A tryptophan, carried on a loop, stood out at this site, even among its many leucine and phenylalanine neighbours. It belonged to our target, an SRPBCC family protein from Dermacoccus, and the binder was a 74-residue minibinder. Every structure here was computed, and every statement about binding is a prediction from a modelled interface, with nothing measured.

The target sequence: MGRAGFAFRIDTALAPHEAWRRVVDVSAHGEVVPFTTGHGPAPEDAVVGSRYVARTRLGPLGFDDVMVVREIEAGRRVVFEKVGRLLGGVVTVEITPVRRAAGPDGERGLDGGAQVVWAQSITLPWVPVRLRPVAAVVTCAAAPAIGAGYRRVVTKLLDPHR

The starting binder: LKILRLILVQIFLQFAYAYFLGGDDDPEESIKKFKDLLEKVVDFYKEISDDEEEIKIVKSMVKAYYKAFKKANQ

Predicted complex (target, then binder):
């Protein structure tokens, strides 16, 4: 059963909670995505059912990427379901602490890094039912390139120097 | 319809922007590669539509994304 999607892994020096916070802070994603503003609750206020919108506008044209939180565990995991008219799918982000060498004082703690695993399925709800097998083939073919784009954006988002 | 095609082009440009901005190339090479892609998008759209207003909108979109991309790189 071929479903379009992608997954990637990013290692970051960010602590797990900060990496998680940046993933959930949709408003900050607009800094790396042109003509786009993010809307939704601050990461500290996010709960199951929270809605996030990435709104892209250029003149009279634009689109919304609407997401609802389905699962949330601060510092560890978040699941978004895309519920907009144009873009569908599920984004699953899992964050695992990475054990690193202690700093100069020998202290180990939350100053270690994190491993972020991002998995995303892609559906196109606007496509008529009779054409969905064709859309699935096209989307599967495009998924690696889409995933590469997402990986690069998320890598920048998780850069500890941002 | 034509509005849907234009929105799909916009979505494609959004992804392409992220792809090239996040690449390993230096800024000048990234700008060149992105510009080359943008020219191909206009050319491709001309192959699937002969509507002059649609082509004008695509050219305007491409111009806006190119300007934003250059600003993001310096």
């Amino acid at each position: 059963m071929g479903r379009a999607g992608f997954a990637f892994r990013i290692d970051t020096a960010l602590a797990p909670h900060e990496a998680w916070r940046r993933v959930v802070d949709v408003s900050a994603h607009g800094e790396v995505v042109p003509f786009t503003t993010g809307h939704g609750p601050a990461p500290e206020d996010a709960v199951v059912g929270s809605r996030y919108v990435a709104r892209t506008r250029l003149g009279p044209l634009g689109f919304d990427d609407v997401m609802v939180v389905r699962e949330i565990e601060a510092g560890r995991r978040v699941v978004f379901e895309k519920v907009g008219r144009l873009l569908g799918g599920v984004v699953t982000v899992e964050i695992t602490p990475v054990r690193r060498a202690a700093g100069p004082d020998g202290e180990r703690g939350l100053d270690g890094g994190a491993q972020v695993v991002w998995a995303q399925s892609i559906t196109l709800p606007w496509v008529p039912v009779r054409l969905r097998p064709v859309a699935a083939v096209v989307t599967c073919a495009a998924a690696p390139a889409i995933g590469a784009g997402y990986r690069r954006v998320v890598t920048k988002l998780l850069d500890p120097h941002r | 319809l034509k509005i849907l095609r234009l929105i799909l082009v916009q979505i494609f440009l959004q992804f392409a922007y992220a792809y090239f901005l996040g690449g390993d190339d230096d800024p000048e090479e990234s700008i060149k590669k992105f510009k080359d892609l943008l020219e191909k998008v206009v050319d491709f759209y001309k192959e699937i539509s002969d509507d002059e207003e649609e082509i004008k909108i695509v050219k305007s979109m491409v111009k806006a994304y190119y300007k934003a991309f250059k600003k993001a790189n310096q």

At the outset, the binder's first helix reached the target's Trp126, Leu61, Phe63, Pro34 and Ile146, while its third helix rested against the target's Phe35 and Leu58. This design was the current lead, and each mutant was built on the lead of the moment and compared with it.

We began with L4D+F15H+A68V. The binder's Leu4 had no lasting contact, Phe15 lay against target Ile146, and Ala68 against target Phe35. The change greatly increased predicted affinity, and this mutant became the current lead. Asp4 remained unengaged, His15 only grazed target Ile146 and Tyr150, and Val68 offered Phe35 a larger nonpolar surface. The binder's Gln14 also gained a hydrogen bond to target Thr56, and its Ala18 settled on target Gly149. The helices may have seated better, though no single edit could be credited.

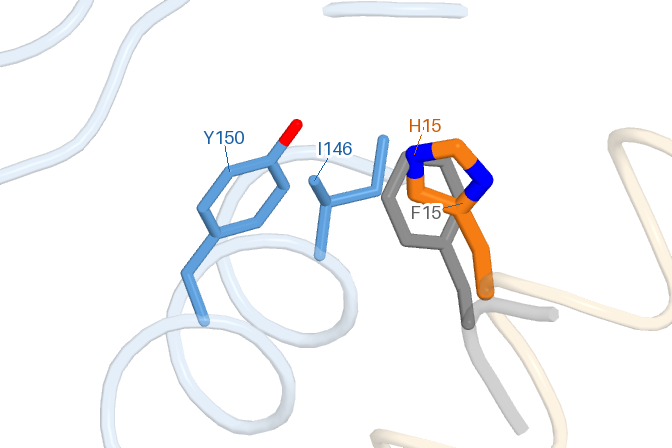
F15H near target Ile146 and Tyr150, with the old side chain gray, the new one orange and the target's residues blue. Here and below, any dashes link polar atoms that lie close in one sampled model; the text goes by what most predictions agree on, which may be fewer bonds.

Next came L21K+G23A+A64G. In the binder's loop, Leu21 rested on target Lys156 and Gly23 brushed target Arg152; in the third helix, Ala64 met target Phe35 and Leu58. With these edits in place, predicted binding was far weaker. Lys21 put a positive charge beside Lys156, Ala23 still only brushed Arg152, and Gly64 hardly reached Phe35. Repulsion and lost packing were both plausible causes.

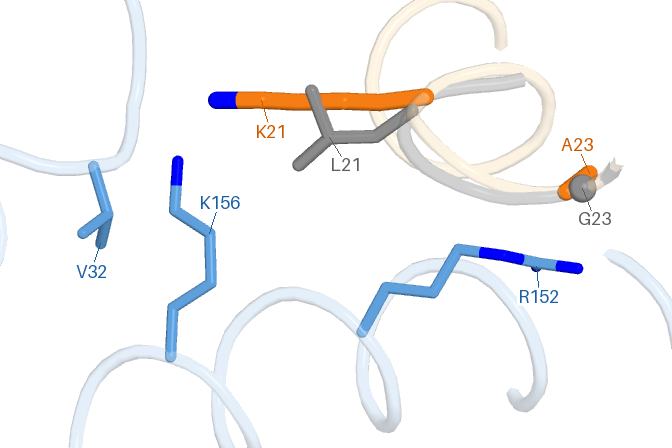
L21K and G23A with target Val32, Arg152 and Lys156.

Y19F+Y65I replaced two binder tyrosines. Tyr19 lay on target Ala145 and Ala148, with a backbone hydrogen bond to Arg152, and Tyr65 covered target Pro34, Phe35 and Leu58. The pair severely impaired predicted binding. No reliable bound arrangement emerged, so I could only suspect the loss of Tyr19's hydroxyl or of Tyr65's broad ring.

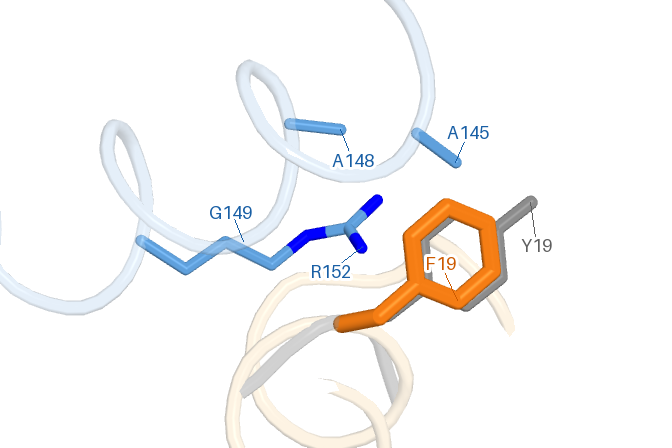
Y19F, laid onto the earlier design's pose, with target Ala145, Ala148, Gly149 and Arg152.

In I7W+A18D+M61F, the original Ile7 touched target Phe63, Ala18 touched target Gly149, and Met61 touched target Leu58 and Leu61. The predicted call was much worse. The model could not place this binder with confidence. Bulky rings may have crowded the interface, or aspartate may have been costly to bury against the target helix.

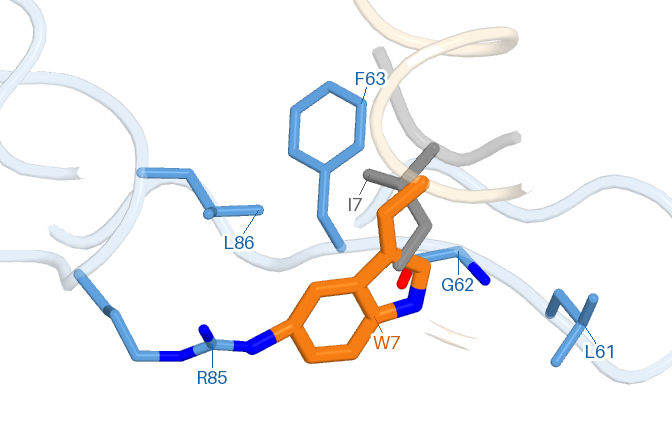
I7W with target Leu61, Gly62, Phe63, Arg85 and Leu86.

A18G+V68A trimmed the binder's Ala18, on target Gly149, and its Val68, on target Phe35. This mutant's predicted affinity fell sharply. Gly18 scarcely met Gly149, while Ala68 still reached Phe35 with a smaller side chain. Both edits removed nonpolar surface, and glycine may also have loosened the helix.

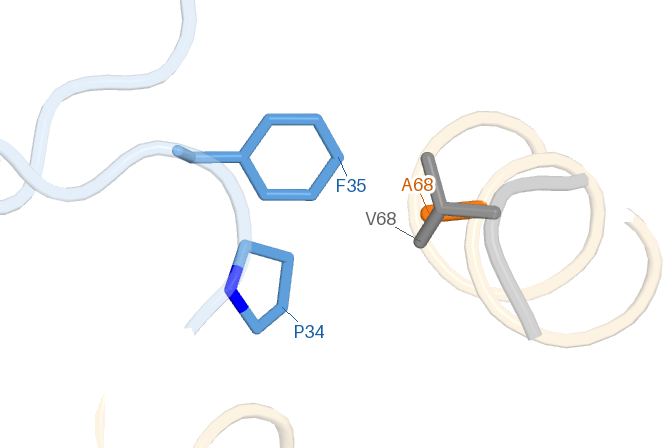
V68A with target Pro34 and Phe35.

G23D+L37F changed the binder's Gly23, which skimmed target Arg152, and Leu37, a second-helix residue with no persistent target contact. The change left predicted affinity essentially unaltered, and the current lead stayed. Neither new residue engaged the target, and binder Tyr19 lost its backbone hydrogen bond to Arg152. An acid near an arginine had not been enough to make a salt bridge.

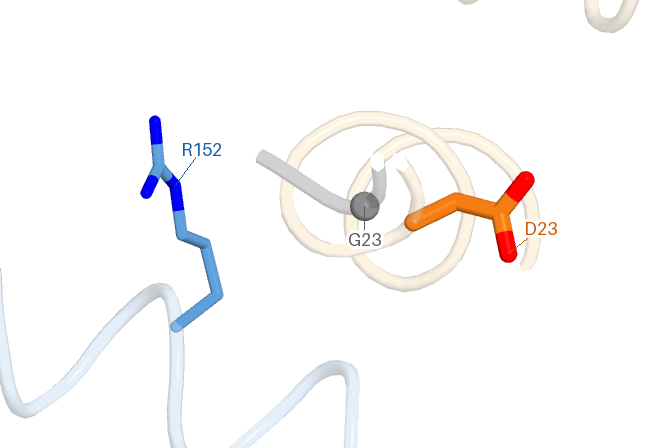
G23D with target Arg152.

Then came Q10L+I57W. The binder's Gln10 lay against target Leu61 and Phe63 and hydrogen-bonded to the backbone of Gly62, while Ile57 just reached target Leu61. With this pair in place, binding was predicted to be stronger, and the mutant became the current lead. Leu10 nestled among target Thr56, Leu58, Leu61, Gly62 and Phe63. Trp57 lay on target Pro60, and binder Ile3 picked up target Leu61. Better coverage of this greasy patch probably outweighed the lost hydrogen bond.

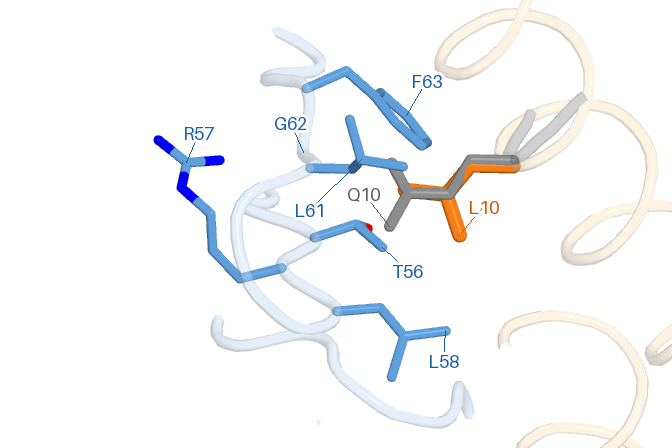
Q10L with target Thr56, Arg57, Leu58, Leu61, Gly62 and Phe63.

F20A+A64M altered the binder's Phe20, in light contact with target Arg152, and Ala64, against target Phe35 and Leu58. These edits impaired predicted binding. Ala20 lost touch with the target, and Met64 kept alanine's partners. Binder Gln14 shifted from target Val33 to Phe63, binder Ile7 left Phe63, and Tyr19's backbone bond to Arg152 disappeared. The longer side chain at 64 may have nudged the binder out of position.

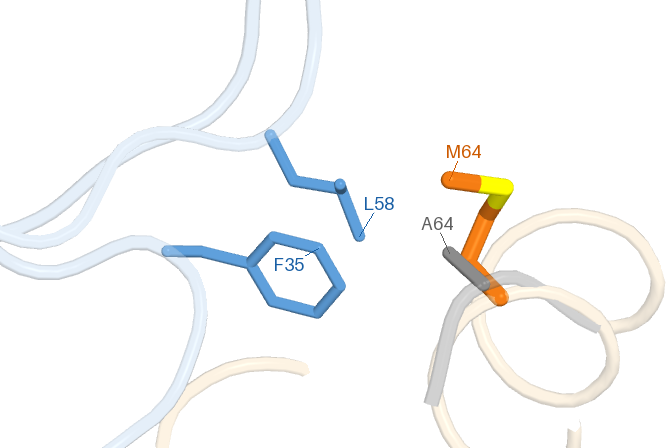
A64M with target Phe35 and Leu58.

I11R+L21Q took on the binder's Ile11, against target Phe63 and Leu86, and Leu21, against target Lys156. Here the predicted call was worse. Arg11 kept Phe63 but exchanged Leu86 for Leu87, and Gln21 only grazed target Arg152 and Lys156. A charge among nonpolar residues and a looser loop contact could each have contributed.

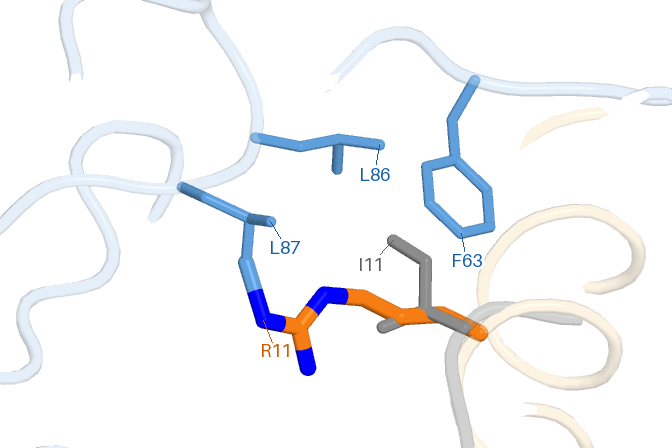
I11R with target Phe63, Leu86 and Leu87.

In D4F+A18N+L21M, the binder's Asp4 had no stable partner, Ala18 sat on target Gly149, and Leu21 on target Lys156. The mutant's predicted affinity increased, making it the current lead. Phe4 reached target Leu86 and Trp126, Asn18 spanned target Gly149 and Val153, and Met21 made a backbone hydrogen bond to target Arg152. Binder His15 also closed onto target Ile146. The gain may have come from securing both ends of the first helix.

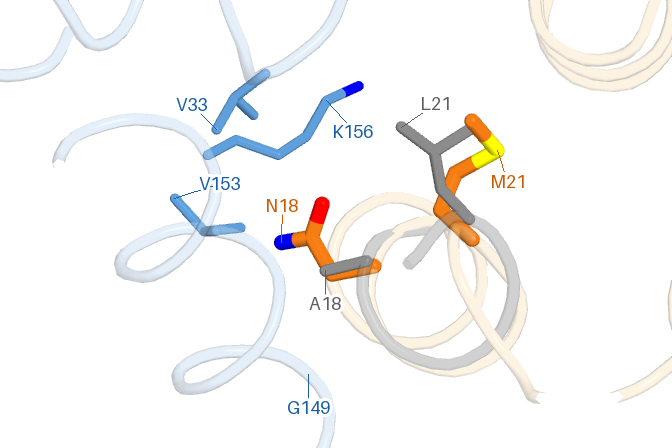
A18N and L21M with target Val33, Gly149, Val153 and Lys156.

N18Y+Y19M+A64N followed. The binder's Asn18 touched target Gly149 and Val153, Tyr19 held target Ala145, Ala148 and Arg152, and Ala64 met target Phe35 and Leu58. The change greatly decreased predicted affinity. Tyr18 added target Tyr150, but Met19 touched Ala145 and Ile146 without the Arg152 bond, and Asn64 placed an amide against alanine's nonpolar partners. Binder Leu10 lost target Thr56 and binder Gln14 lost target Val33, suggesting that the helix had been displaced.

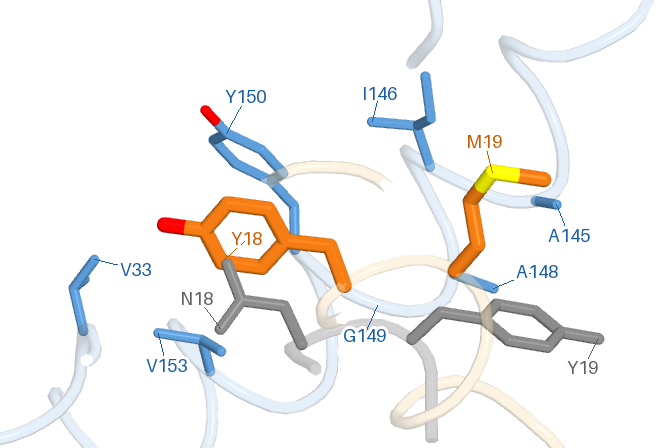
N18Y and Y19M with target Val33, Ala145, Ile146, Ala148, Gly149, Tyr150 and Val153.

F4V+H15E+Y65M replaced three binder rings: Phe4 on target Leu86 and Trp126, His15 on target Ile146, and Tyr65 on target Pro34, Phe35 and Leu58. With these in place, predicted binding was much weaker. There was no trustworthy complex to inspect. Reduced aromatic surface and a charge beside Ile146 were reasonable suspects.

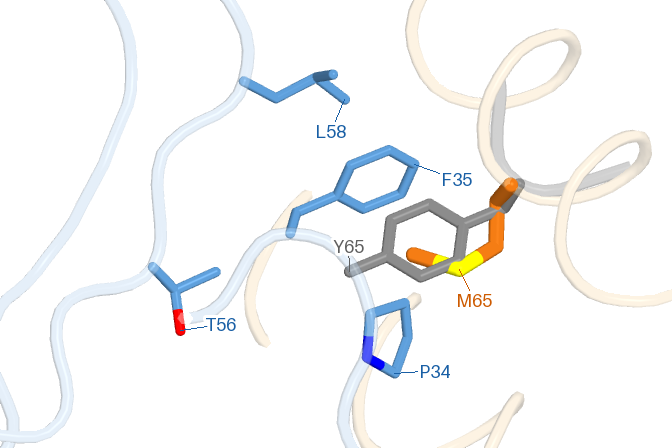
Y65M with target Pro34, Phe35, Thr56 and Leu58.

H15F+M21L restored two starting residues, at the expense of His15's contact with target Ile146 and Met21's backbone bond to target Arg152. The pair impaired predicted binding. Phe15 only skimmed target Leu87, Ile146 and Tyr150, and Leu21 returned to target Lys156. Binder Gln14 gained a hydrogen bond to the backbone of target Pro34, but binder Val68 lost Pro34 and Leu10 lost target Thr56. Histidine may have fitted better than phenylalanine, although the two edits were not separated.

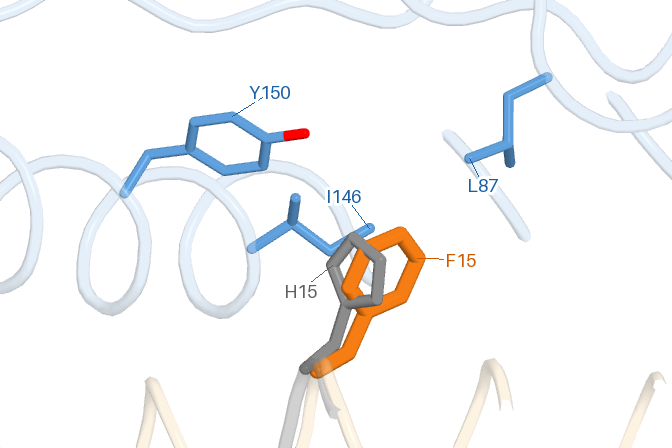
H15F with target Leu87, Ile146 and Tyr150.

L8Y+V68L enlarged the binder's Leu8, on target Trp126, and Val68, on target Pro34 and Phe35. The predicted call was far worse. Tyr8 kept Trp126 and added packing and a hydrogen bond to the backbone of target Leu86, while Leu68 kept valine's partners. However, binder Ile11 moved from target Leu86 to Leu87, and binder Ala64 lost Phe35. Crowding was possible, but the contacts did not explain so large a drop.

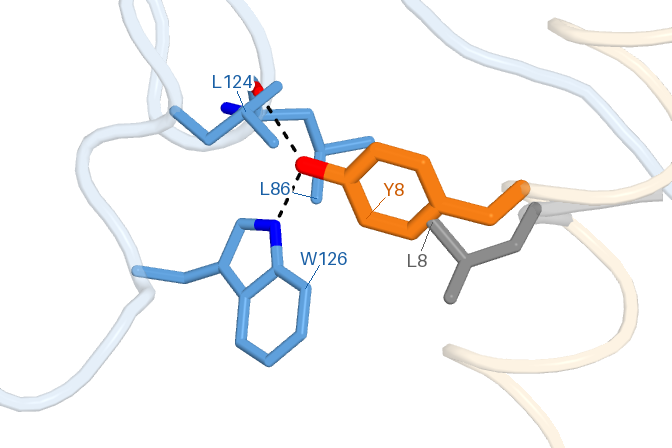
L8Y with target Leu86, Leu124 and Trp126.

L10M+Y19D+G23T changed the binder's Leu10, in the patch around target Leu58 and Phe63, Tyr19, on target Ala145, Ala148 and Arg152, and Gly23, just touching Arg152. This mutant's predicted affinity dropped steeply. Its placement was too uncertain to read contacts. Every mutant that replaced Tyr19 had fared badly, which suggested a need for tyrosine, though other edits always came along.

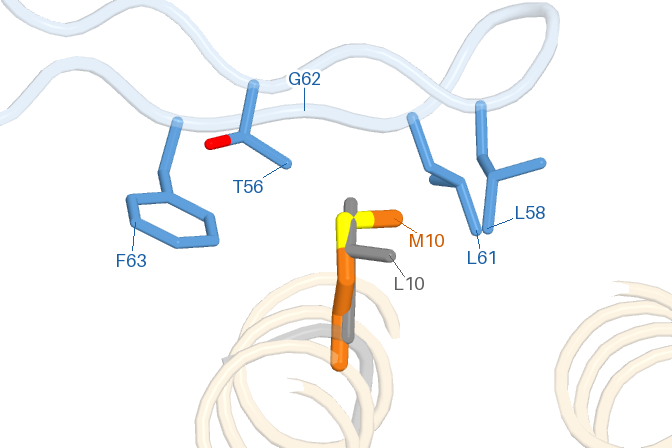
L10M with target Thr56, Leu58, Leu61, Gly62 and Phe63.

F4L+N18A shrank the binder's Phe4, on target Leu86 and Trp126, and Asn18, on target Gly149 and Val153. The change decreased predicted affinity. Leu4 kept only Trp126, Ala18 kept only Gly149, and binder His15 no longer packed against target Ile146. The shorter reach of these side chains was the likely cost.

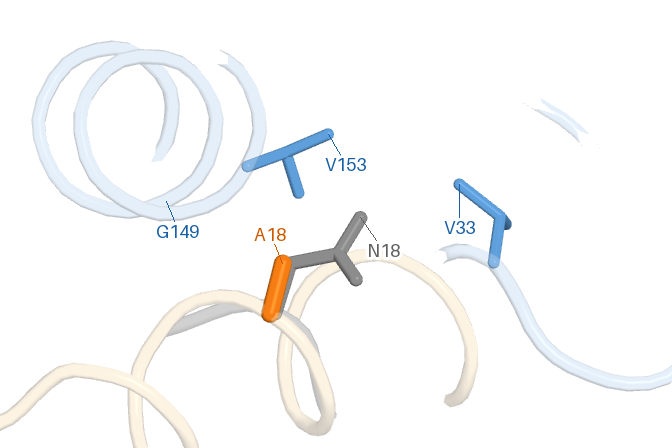
N18A with target Val33, Gly149 and Val153.

The best design overall was therefore the one reached with D4F+A18N+L21M. Relative to the start it carried L4F+Q10L+F15H+A18N+L21M+I57W+A68V, and it was predicted to bind far better, with a confidently modelled interface.

Its sequence: LKIFRLILVLIFLQHAYNYFMGGDDDPEESIKKFKDLLEKVVDFYKEISDDEEEIKWVKSMVKAYYKVFKKANQ

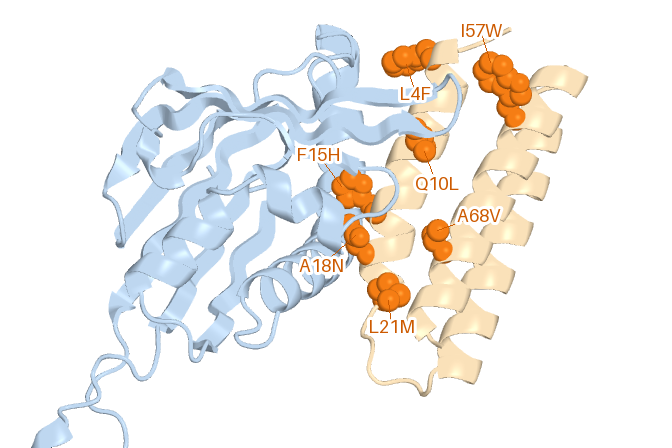
The whole final complex, with the target pale blue, the binder pale orange and the side chains that differ from the start as orange spheres.

So what did this target want? Remembering that edits always came in groups, the predictions favored a nonpolar face along the binder's first helix: phenylalanine at 4 and leucine at 8 against target Trp126, leucine at 10 in the patch around target Leu58 and Phe63, and isoleucine at 11 by target Leu86. Further along, they favored a few compact polar residues, with Gln14 hydrogen-bonding to target Thr36 and Thr56, His15 on target Ile146, and Asn18 over target Gly149 and Val153. Tyr19 and Met21 completed that end through backbone bonds to target Arg152.

On the binder's third helix, they favored tryptophan at 57 and methionine at 61 by target Leu61, then alanine at 64, tyrosine at 65 and valine at 68 around target Phe35. They argued against charges at binder positions 11, 15, 18 and 19, lysine beside target Lys156, glycine at helical contacts, giving up either contacting tyrosine, and extra bulk where the fit was already close, especially at 64 and 68.